# Side-chain changes in a nanobody designed against FlaG

The starting design was a 126-residue nanobody directed at the flagellar protein FlaG from the TACK group of archaea. All structures and effects on binding described here were computed by structure prediction, and none was measured.

Target sequence: MLAVVVPIGGVILSQGLGETNELNQRLITTGPETSNSLREDLIFEHIRFEPKSDTVTISIRNIGTIQTSVDKITVVKMDTQEVIFSQSNLASLMMIKDSGDISFKADLPNATPEEWQDSYYSNSEYKISIITGRGNFFDTIARPFNT

Starting nanobody: DVQLVESGGGLVQAGGSLRLSCAASGFTFSDYNMYWGRQAPGKGREWVSGINDDGDIIAYASSVKGRFTISRDNAKNTLYLQMNNLKPEDTALYYCVKDINANVVILFPHYLPGYWGQGTQVTVSS

Structure prediction before any mutation:
Amino acid sequence: MLAVVVPIGGVILSQGLGETNELNQRLITTGPETSNSLREDLIFEHIRFEPKSDTVTISIRNIGTIQTSVDKITVVKMDTQEVIFSQSNLASLMMIKDSGDISFKADLPNATPEEWQDSYYSNSEYKISIITGRGNFFDTIARPFNT
Amino acid sequence: DVQLVESGGGLVQAGGSLRLSCAASGFTFSDYNMYWGRQAPGKGREWVSGINDDGDIIAYASSVKGRFTISRDNAKNTLYLQMNNLKPEDTALYYCVKDINANVVILFPHYLPGYWGQGTQVTVSS
């Protein structure tokens, strides 16, 4: 069941504005590479938690004015702060206007079998974070099956 | 040396089916994500489908979802693509691709890292 519509403005803009402020301070001191970092912008178009497995699929789009490389993904269970997925060194290129999917298995050790439909995991919210090759963060909050 | 040998291509009428195979050697096949990619005449390469090392994470490009089925047999070091309800726009050189990552299946239009085979031609006549 796909039930999550990720509010682009609520999470991504809030995180993007915070990161933009830090990058603006760096731009004053570091120059053109900092300016390119301000041109990155990713949105989360869809997040699917597969009910009968431990699979997560993240659909994202590059809405910035520069190409971006997805370098790291993390998923954190927000009520417990458990890191249930983390992968670095992805170096996955997204050109301007590209959209695509990233799929992986989360660690769900408190469910037997390890499935998103288990109430321990399905009744929580998750912070999904992407770090780009330029070091920018893009985050969203997702809830399995419904918002 | 990594070797990826695709087979099973050919000429088929629209609405028909083909099954592609990829024989892999020169690496531990069961440790890697695998993909099918394709390149239509006069166009860039694009991802078609990806499958993780265990075969329990599968992804498809939207243009082929519901028509194509990726699978792997780790005991035979073989990757498969079952293509049903073929359309003229499926005409392309189809490539078997070895990923550099094992944990994440990525379908981005311009993410092209990995080792690509020589390809097998699929031609769908109208």
């Amino acid at each position: 069941m796909l039930a999550v519509v990720v509010p682009i403005g609520g999470v991504i803009l809030s995180q993007g504005l915070g990161e933009t402020n830090e990058l603006n301070q760096r731009l004053i001191t570091t120059g053109p590479e900092t300016s390119n970092s301000l041109r990155e912008d990713l949105i989360f178009e869809h997040i699917r938690f597969e009910p009968k497995s431990d699979t997560v699929t993240i659909s994202i789009r590059n809405i910035g004015t520069i190409q971006t490389s997805v370098d790291k993904i993390t998923v954190v269970k927000m009520d417990t702060q458990e890191v249930i997925f983390s992968q670095s060194n992805l170096a996955s290129l997204m050109m301007i206007k590209d959209s695509g999917d990233i799929s992986f298995k989360a660690d769900l050790p408190n469910a037997t079998p390890e499935e998103w439909q288990d109430s321990y995991y399905s009744n929580s919210e998750y912070k999904i974070s992407i770090i780009t090759g330029r070091g920018n963060f893009f985050d969203t909050i997702a809830r399995p099956f419904n918002t | 040396d990594v070797q990826l040998v695709e087979s099973g291509g050919g000429l088929v009428q629209a609405g028909g089916s083909l099954r592609l195979s990829c024989a892999a050697s020169g690496f531990t096949f069961s440790d890697y994500n695998m993909y099918w990619g394709r390149q239509a005449p006069g166009k860039g390469r694009e991802w078609v489908s990806g499958i993780n090392d265990d075969g329990d994470i599968i992804a498809y490009a939207s243009s082929v979802k519901g028509r194509f089925t990726i699978s792997r047999d780790n005991a035979k070091n073989t990757l498969y693509l079952q293509m049903n309800n073929l359309k003229p726009e499926d005409t392309a050189l189809y490539y078997c691709v070895k990923d550099i990552n094992a944990n994440v299946v990525i379908l981005f239009p311009h993410y092209l890292p990995g080792y690509w085979g020589q390809g097998t031609q699929v031609t769908v006549s109208s």

Residues are numbered sequentially along each chain, without an antibody numbering scheme. The nanobody's CDR3 ran alongside a target strand, with Val105 and Leu107 forming backbone hydrogen bonds to the target's Ser103 and Asp101, respectively. Nearby, binder Val104 rested against target Phe85, Gln87 and Leu90, while binder Phe108 lay among target Ile60, Val70, Ser92, Met94, Gly100 and Ile102. From CDR2, Asp54 and Asp56 formed salt bridges with target Lys105. Each round applied one or more swaps to the best design so far, called the reference.

(1) The swap p.Tyr111Lys left predicted affinity essentially unchanged. In CDR3, the tyrosine had rested against target Ser92, whereas the lysine only grazed target Leu93. The ring's contact therefore seemed to contribute little, and the starting design remained the reference.

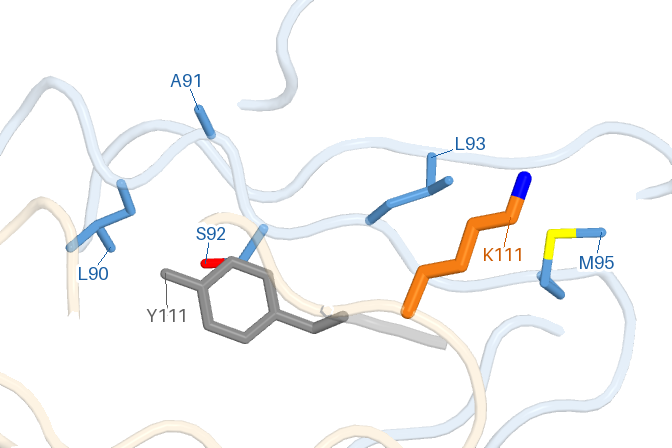
The p.Tyr111Lys swap near target Ser92 and Leu93, with the old side chain in gray, the new one in orange and target residues in blue. The close-ups each come from a single predicted structure, whose polar contacts are dashed; the text follows the consensus of the predictions, so the two can differ.

(2) With p.Leu107Ile, the computed effect was negligible. Both residues made the same backbone hydrogen bond to target Asp101. These isomers are similar in size and hydrophobicity, and either apparently suited the strand pairing, so leucine stayed.

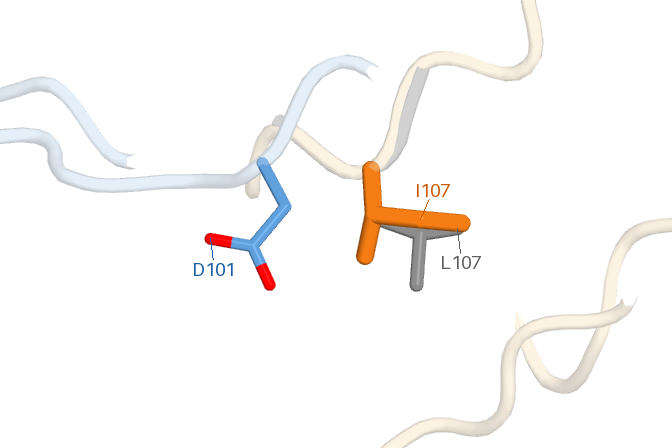
The p.Leu107Ile swap beside target Asp101.

(3) The combination p.Val104Asn + p.Pro109Leu + p.Tyr111Phe was expected to reduce affinity sharply. The original CDR3 residues had touched the target's Phe85, Gln87 and Leu90 (Val104), Asp98 (Pro109) and Ser92 (Tyr111), but the variant could not be placed reliably on the target. A polar amide may be ill suited to the largely hydrophobic patch beneath the valine, although no single swap could be held responsible. All three were discarded.

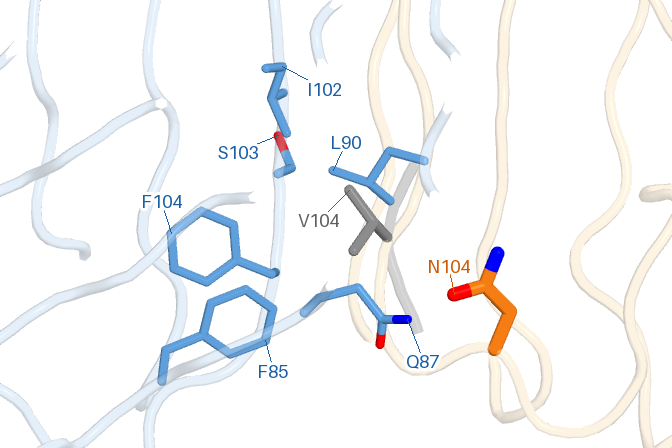
The p.Val104Asn swap near target Phe85, Gln87 and Leu90, with the variant laid onto the earlier design's pose.

(4) Predicted affinity was about the same after p.Asn103Tyr. The CDR3 asparagine had hydrogen-bonded to target Gln87, while the larger tyrosine made only glancing contact with target Gln87, Ser103 and Phe104. That hydrogen bond thus appeared dispensable, but the ring offered no advantage and the reference was unchanged.

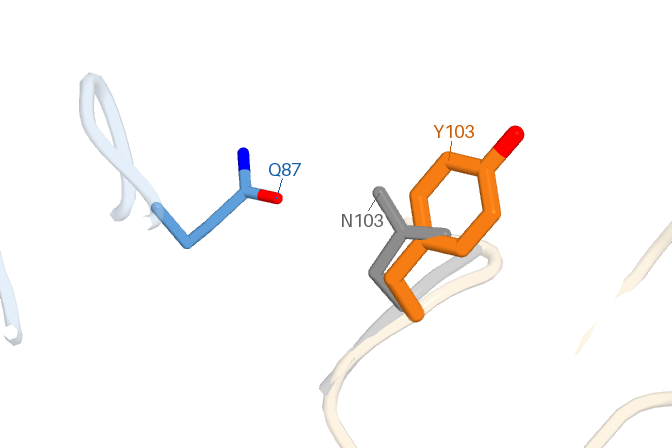
The p.Asn103Tyr swap beside target Gln87.

(5) The swap p.Phe108Pro was computed to be unfavorable. Of the target residues surrounding the phenylalanine, proline reached only Ser92 and Met94, giving up Ile60, Val70, Gly100 and Ile102. Binder Val104 also lost touch with target Gln87 and Leu90. The small, rigid proline probably left a hydrophobic site underfilled and may have distorted the loop. Phenylalanine was retained.

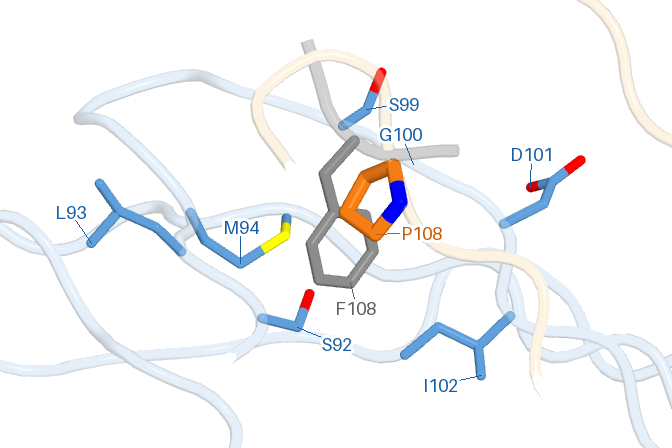
The p.Phe108Pro swap among target Ser92, Met94, Gly100 and Ile102.

(6) For p.Pro109Glu, predicted affinity was higher. Proline had simply leaned on target Asp98. Glutamate kept that contact and added hydrogen bonds to target Ser99, including one between the backbones, while binder Ile100 and Asn101 gained contact with target Ala91. Unlike proline, glutamate has a backbone NH to donate, and in this setting the new bonds may have outweighed the proximity of its negative charge to Asp98. The variant became the reference.

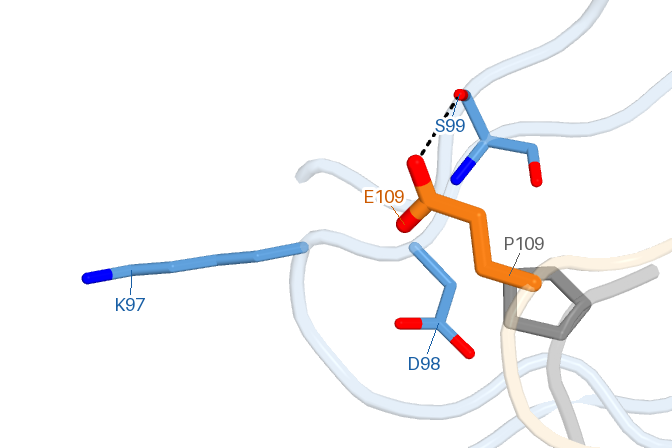
The p.Pro109Glu swap beside target Asp98 and Ser99.

(7) The design carrying p.Val105Leu scored above the reference in the prediction and replaced it. The backbone hydrogen bond to target Ser103 was present before and after, so the contacts did not explain the gain. A larger hydrophobic side chain might shield the paired strands from water more effectively.

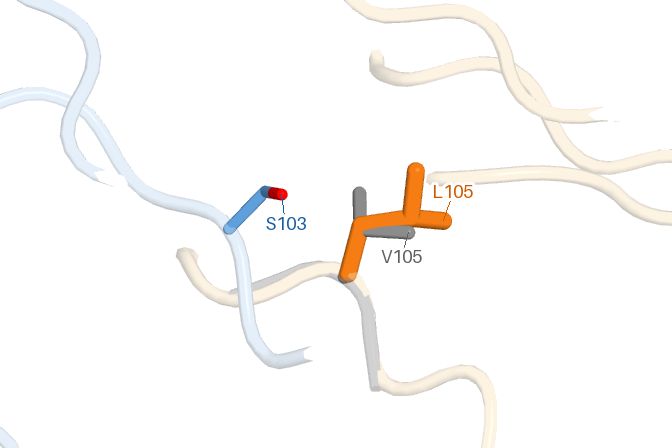
The p.Val105Leu swap beside target Ser103.

(8) The swap p.Leu107Phe was expected to enhance affinity. Its backbone hydrogen bond to target Asp101 persisted. Elsewhere, binder His110 regained contact with target Met95, while binder Ile100 and Asn101 lost theirs with target Ala91. Since isoleucine had made no difference here, the size or flatness of the ring may have mattered, though the contacts gave no clear reason. Phe107 was carried forward.

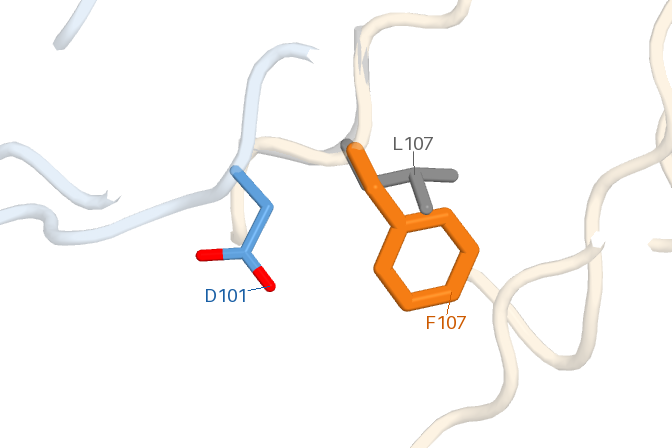
The p.Leu107Phe swap beside target Asp101.

(9) In CDR2, p.Asp56Tyr had no appreciable predicted effect. The salt bridge to target Lys105 disappeared, but the tyrosine lay against that lysine and target Ser53, hydrogen-bonding to the latter. In CDR3, Ile106 exchanged target Ser92 for Ile102, and Glu109 picked up contacts with target Asp98 and Ser99. The new interactions plausibly offset the lost charge pair, and the swap was not adopted.

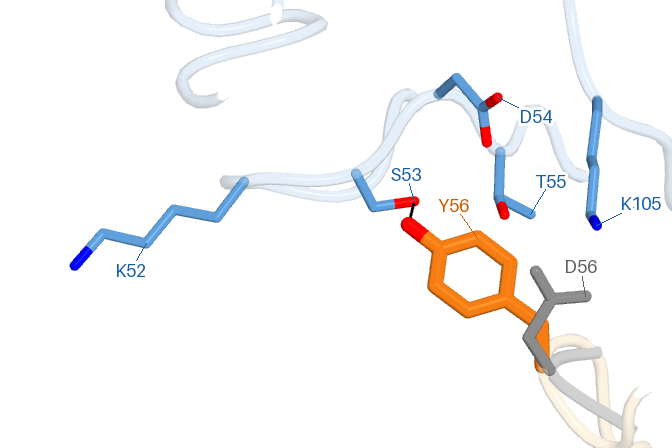
The p.Asp56Tyr swap near target Ser53 and Lys105.

(10) The predicted effect of p.Asp56Glu + p.His110Ser + p.Leu112Asp was positive. The longer Glu56 preserved the salt bridge to target Lys105 and also lay against that side chain, despite approaching the like charge of target Asp54. In CDR3, His110 had touched target Met95 and hydrogen-bonded to target Asp98. Ser110 did both, adding hydrogen bonds to the backbone of target Leu93 and Met95 and from its own backbone to Asp98. Binder Glu109 also gained a backbone bond to Asp98, while binder Phe108 lost target Val70. Neither leucine nor aspartate at 112 touched the target consistently. A small hydroxyl side chain may fit closely against this target loop, but the contributions could not be separated, and all three swaps entered the reference.

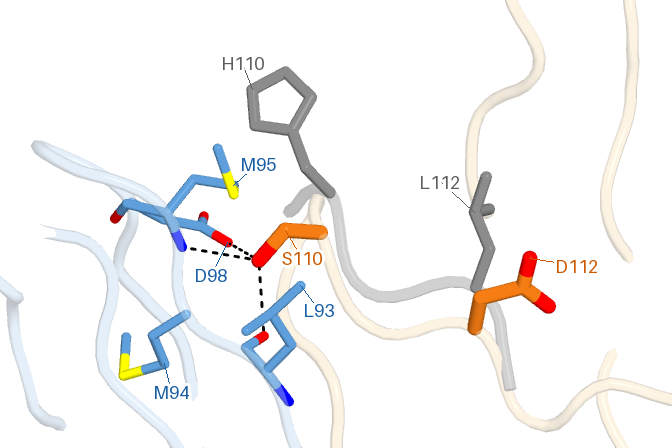
The p.His110Ser + p.Leu112Asp swaps, shown with target Leu93, Met94, Met95 and Asp98.

(11) Predicted affinity was far lower with p.Ile57Phe. The CDR2 isoleucine had sat against target Thr55, Ser103 and Phe104, and phenylalanine touched these as well as target Lys105. Contacts alone therefore did not account for the loss. The bulky ring may have crowded a site better matched to a compact, branched side chain. Isoleucine was kept.

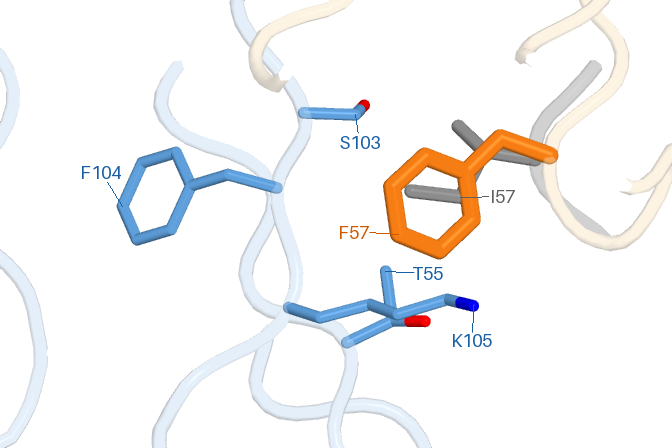
The p.Ile57Phe swap against target Thr55, Ser103, Phe104 and Lys105.

(12) The p.Ile106Met variant scored level with the reference in the prediction. The CDR3 isoleucine had only brushed target Ser92, Asp101 and Ile102, whereas the longer methionine settled against target Leu90, Ser92 and Ile102. However, binder Phe108 lost its own contact with Ile102, suggesting that packing was redistributed without net benefit. The swap was set aside.

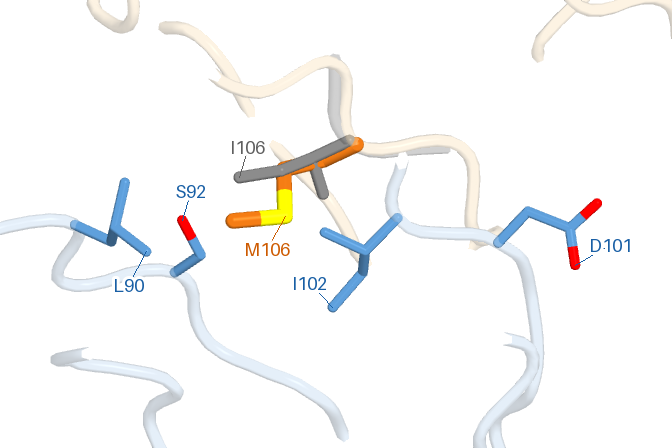
The p.Ile106Met swap near target Leu90, Ser92 and Ile102.

(13) The swap p.Leu105Glu was computed to be strongly unfavorable. Leucine had paired through its backbone with target Ser103, but with glutamate no dependable binding arrangement emerged. A carboxylate is costly to remove from water and may have disrupted strand pairing that both valine and leucine had supported. The reference stood.

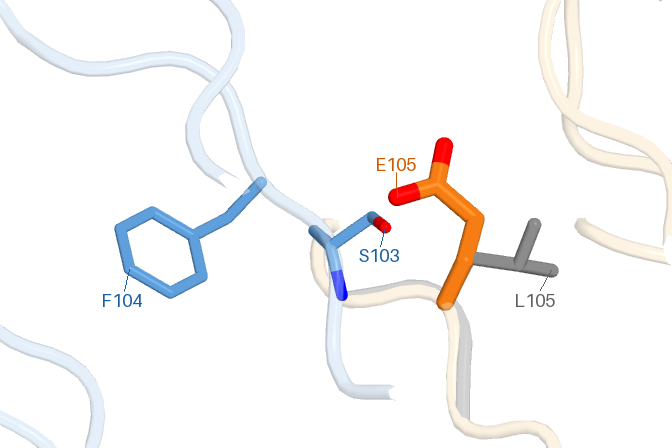
The p.Leu105Glu swap beside target Ser103 and Phe104.

(14) With p.Phe108Lys, the predicted effect was negative. The ring had been lying against target Ser92, Met94, Asp98, Gly100 and Ile102. Lysine still touched Met94 and Gly100, formed a salt bridge with Asp98 and hydrogen-bonded to the backbone of target Leu93, but no longer reached Ser92 or Ile102. Binder Glu109 also lost its backbone bond to Asp98, and binder Ser110 its hold on target Met95. The new polar interactions apparently could not replace aromatic packing, and the swap was dropped.

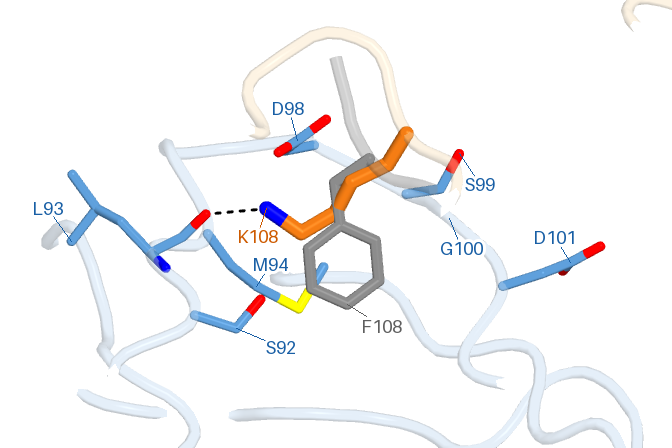
The p.Phe108Lys swap near target Leu93, Met94, Asp98 and Gly100.

(15) At the same position, p.Phe108Asp was expected to reduce affinity severely. Aspartate retained contact only with target Gly100, and the nanobody shifted on the target. Binder Val104 came away from target Phe85 and Gln87, and binder Glu109 lost its backbone bond to target Asp98. Like proline and lysine, aspartate lacked the broad nonpolar face this site seemed to need, and its negative charge near Asp98 may have compounded the loss. Phe108 remained.

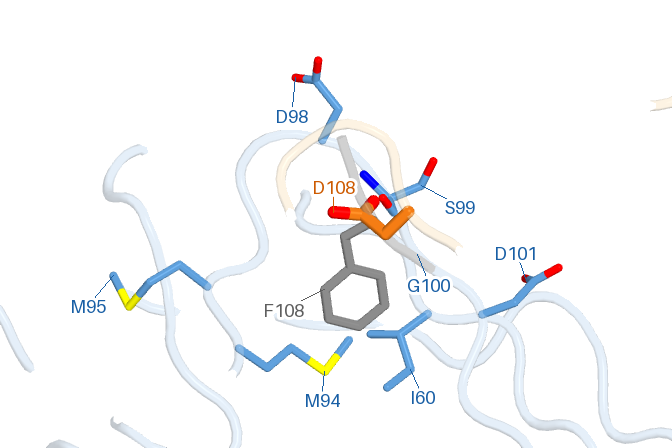
The p.Phe108Asp swap near target Met94, Asp98 and Gly100.

(16) Restoring the original residue through p.Glu109Pro made little difference to predicted affinity. Glutamate's backbone hydrogen bond to target Asp98 gave way to simple contact, but the repulsion between their charges also vanished. The advantage seen in round 6 thus seemed to depend on context. Glutamate's bonds to target Ser99 had since faded, and binder Ser110 now secured this part of the target. The reference kept Glu109.

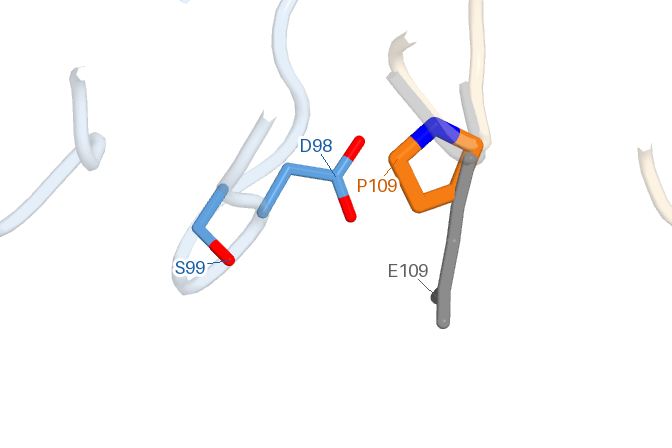
The p.Glu109Pro swap beside target Asp98 and Ser99.

(17) The design with p.Leu105Ser scored far below the reference in the prediction and was not retained. Serine preserved the backbone hydrogen bond to target Ser103, and the only contact lost was the packing of binder Glu56 against target Lys105, which hardly explained so large a drop. Together with the valine and glutamate results, this suggested that the position needed hydrophobic bulk as well as backbone pairing.

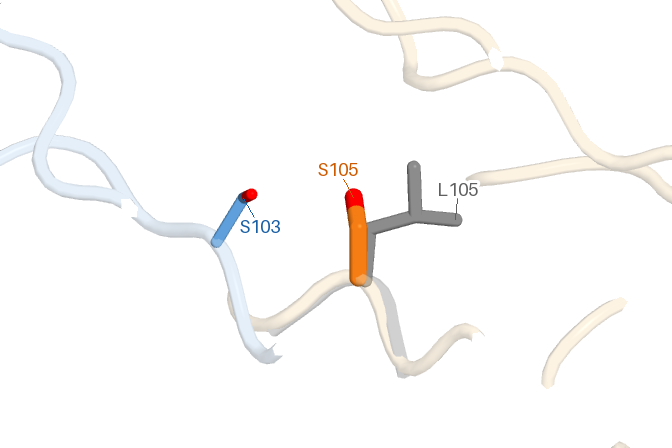
The p.Leu105Ser swap beside target Ser103.

The best design overall was the reference established in round 10, carrying p.Asp56Glu + p.Val105Leu + p.Leu107Phe + p.Pro109Glu + p.His110Ser + p.Leu112Asp. Its predicted affinity was far higher than that of the starting design, and its interface was modelled with confidence.

Final nanobody: DVQLVESGGGLVQAGGSLRLSCAASGFTFSDYNMYWGRQAPGKGREWVSGINDDGEIIAYASSVKGRFTISRDNAKNTLYLQMNNLKPEDTALYYCVKDINANVLIFFESYDPGYWGQGTQVTVSS

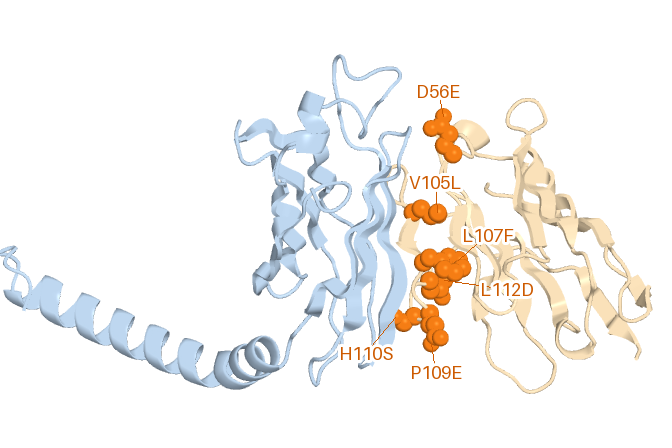
The final complex, with the target in pale blue, the binder in pale orange and side chains differing from the start as orange spheres.

Taken together, the predictions favored a CDR3 paired by its backbone with target Asp101 and Ser103 and furnished with hydrophobic side chains. On the binder, leucine was preferred at 105 and phenylalanine at 107, while Phe108, against target Met94 and Ile102, outperformed every replacement tried. Binder Val104 covered the patch around target Phe85 and Leu90, and Ser110 hydrogen-bonded to the target loop at Leu93 and Met95 and to Asp98, although neither position was tested alone. In CDR2, the favored design placed a compact Ile57 against the target strand and acidic residues at 54 and 56 beside target Lys105. Binder positions 56, 103, 106 and 111 each tolerated a substitution, and the preference at 109 depended on context. The changes the predictions argued against were a polar or charged residue at binder position 105, proline or a charge at 108, and a bulky ring at 57.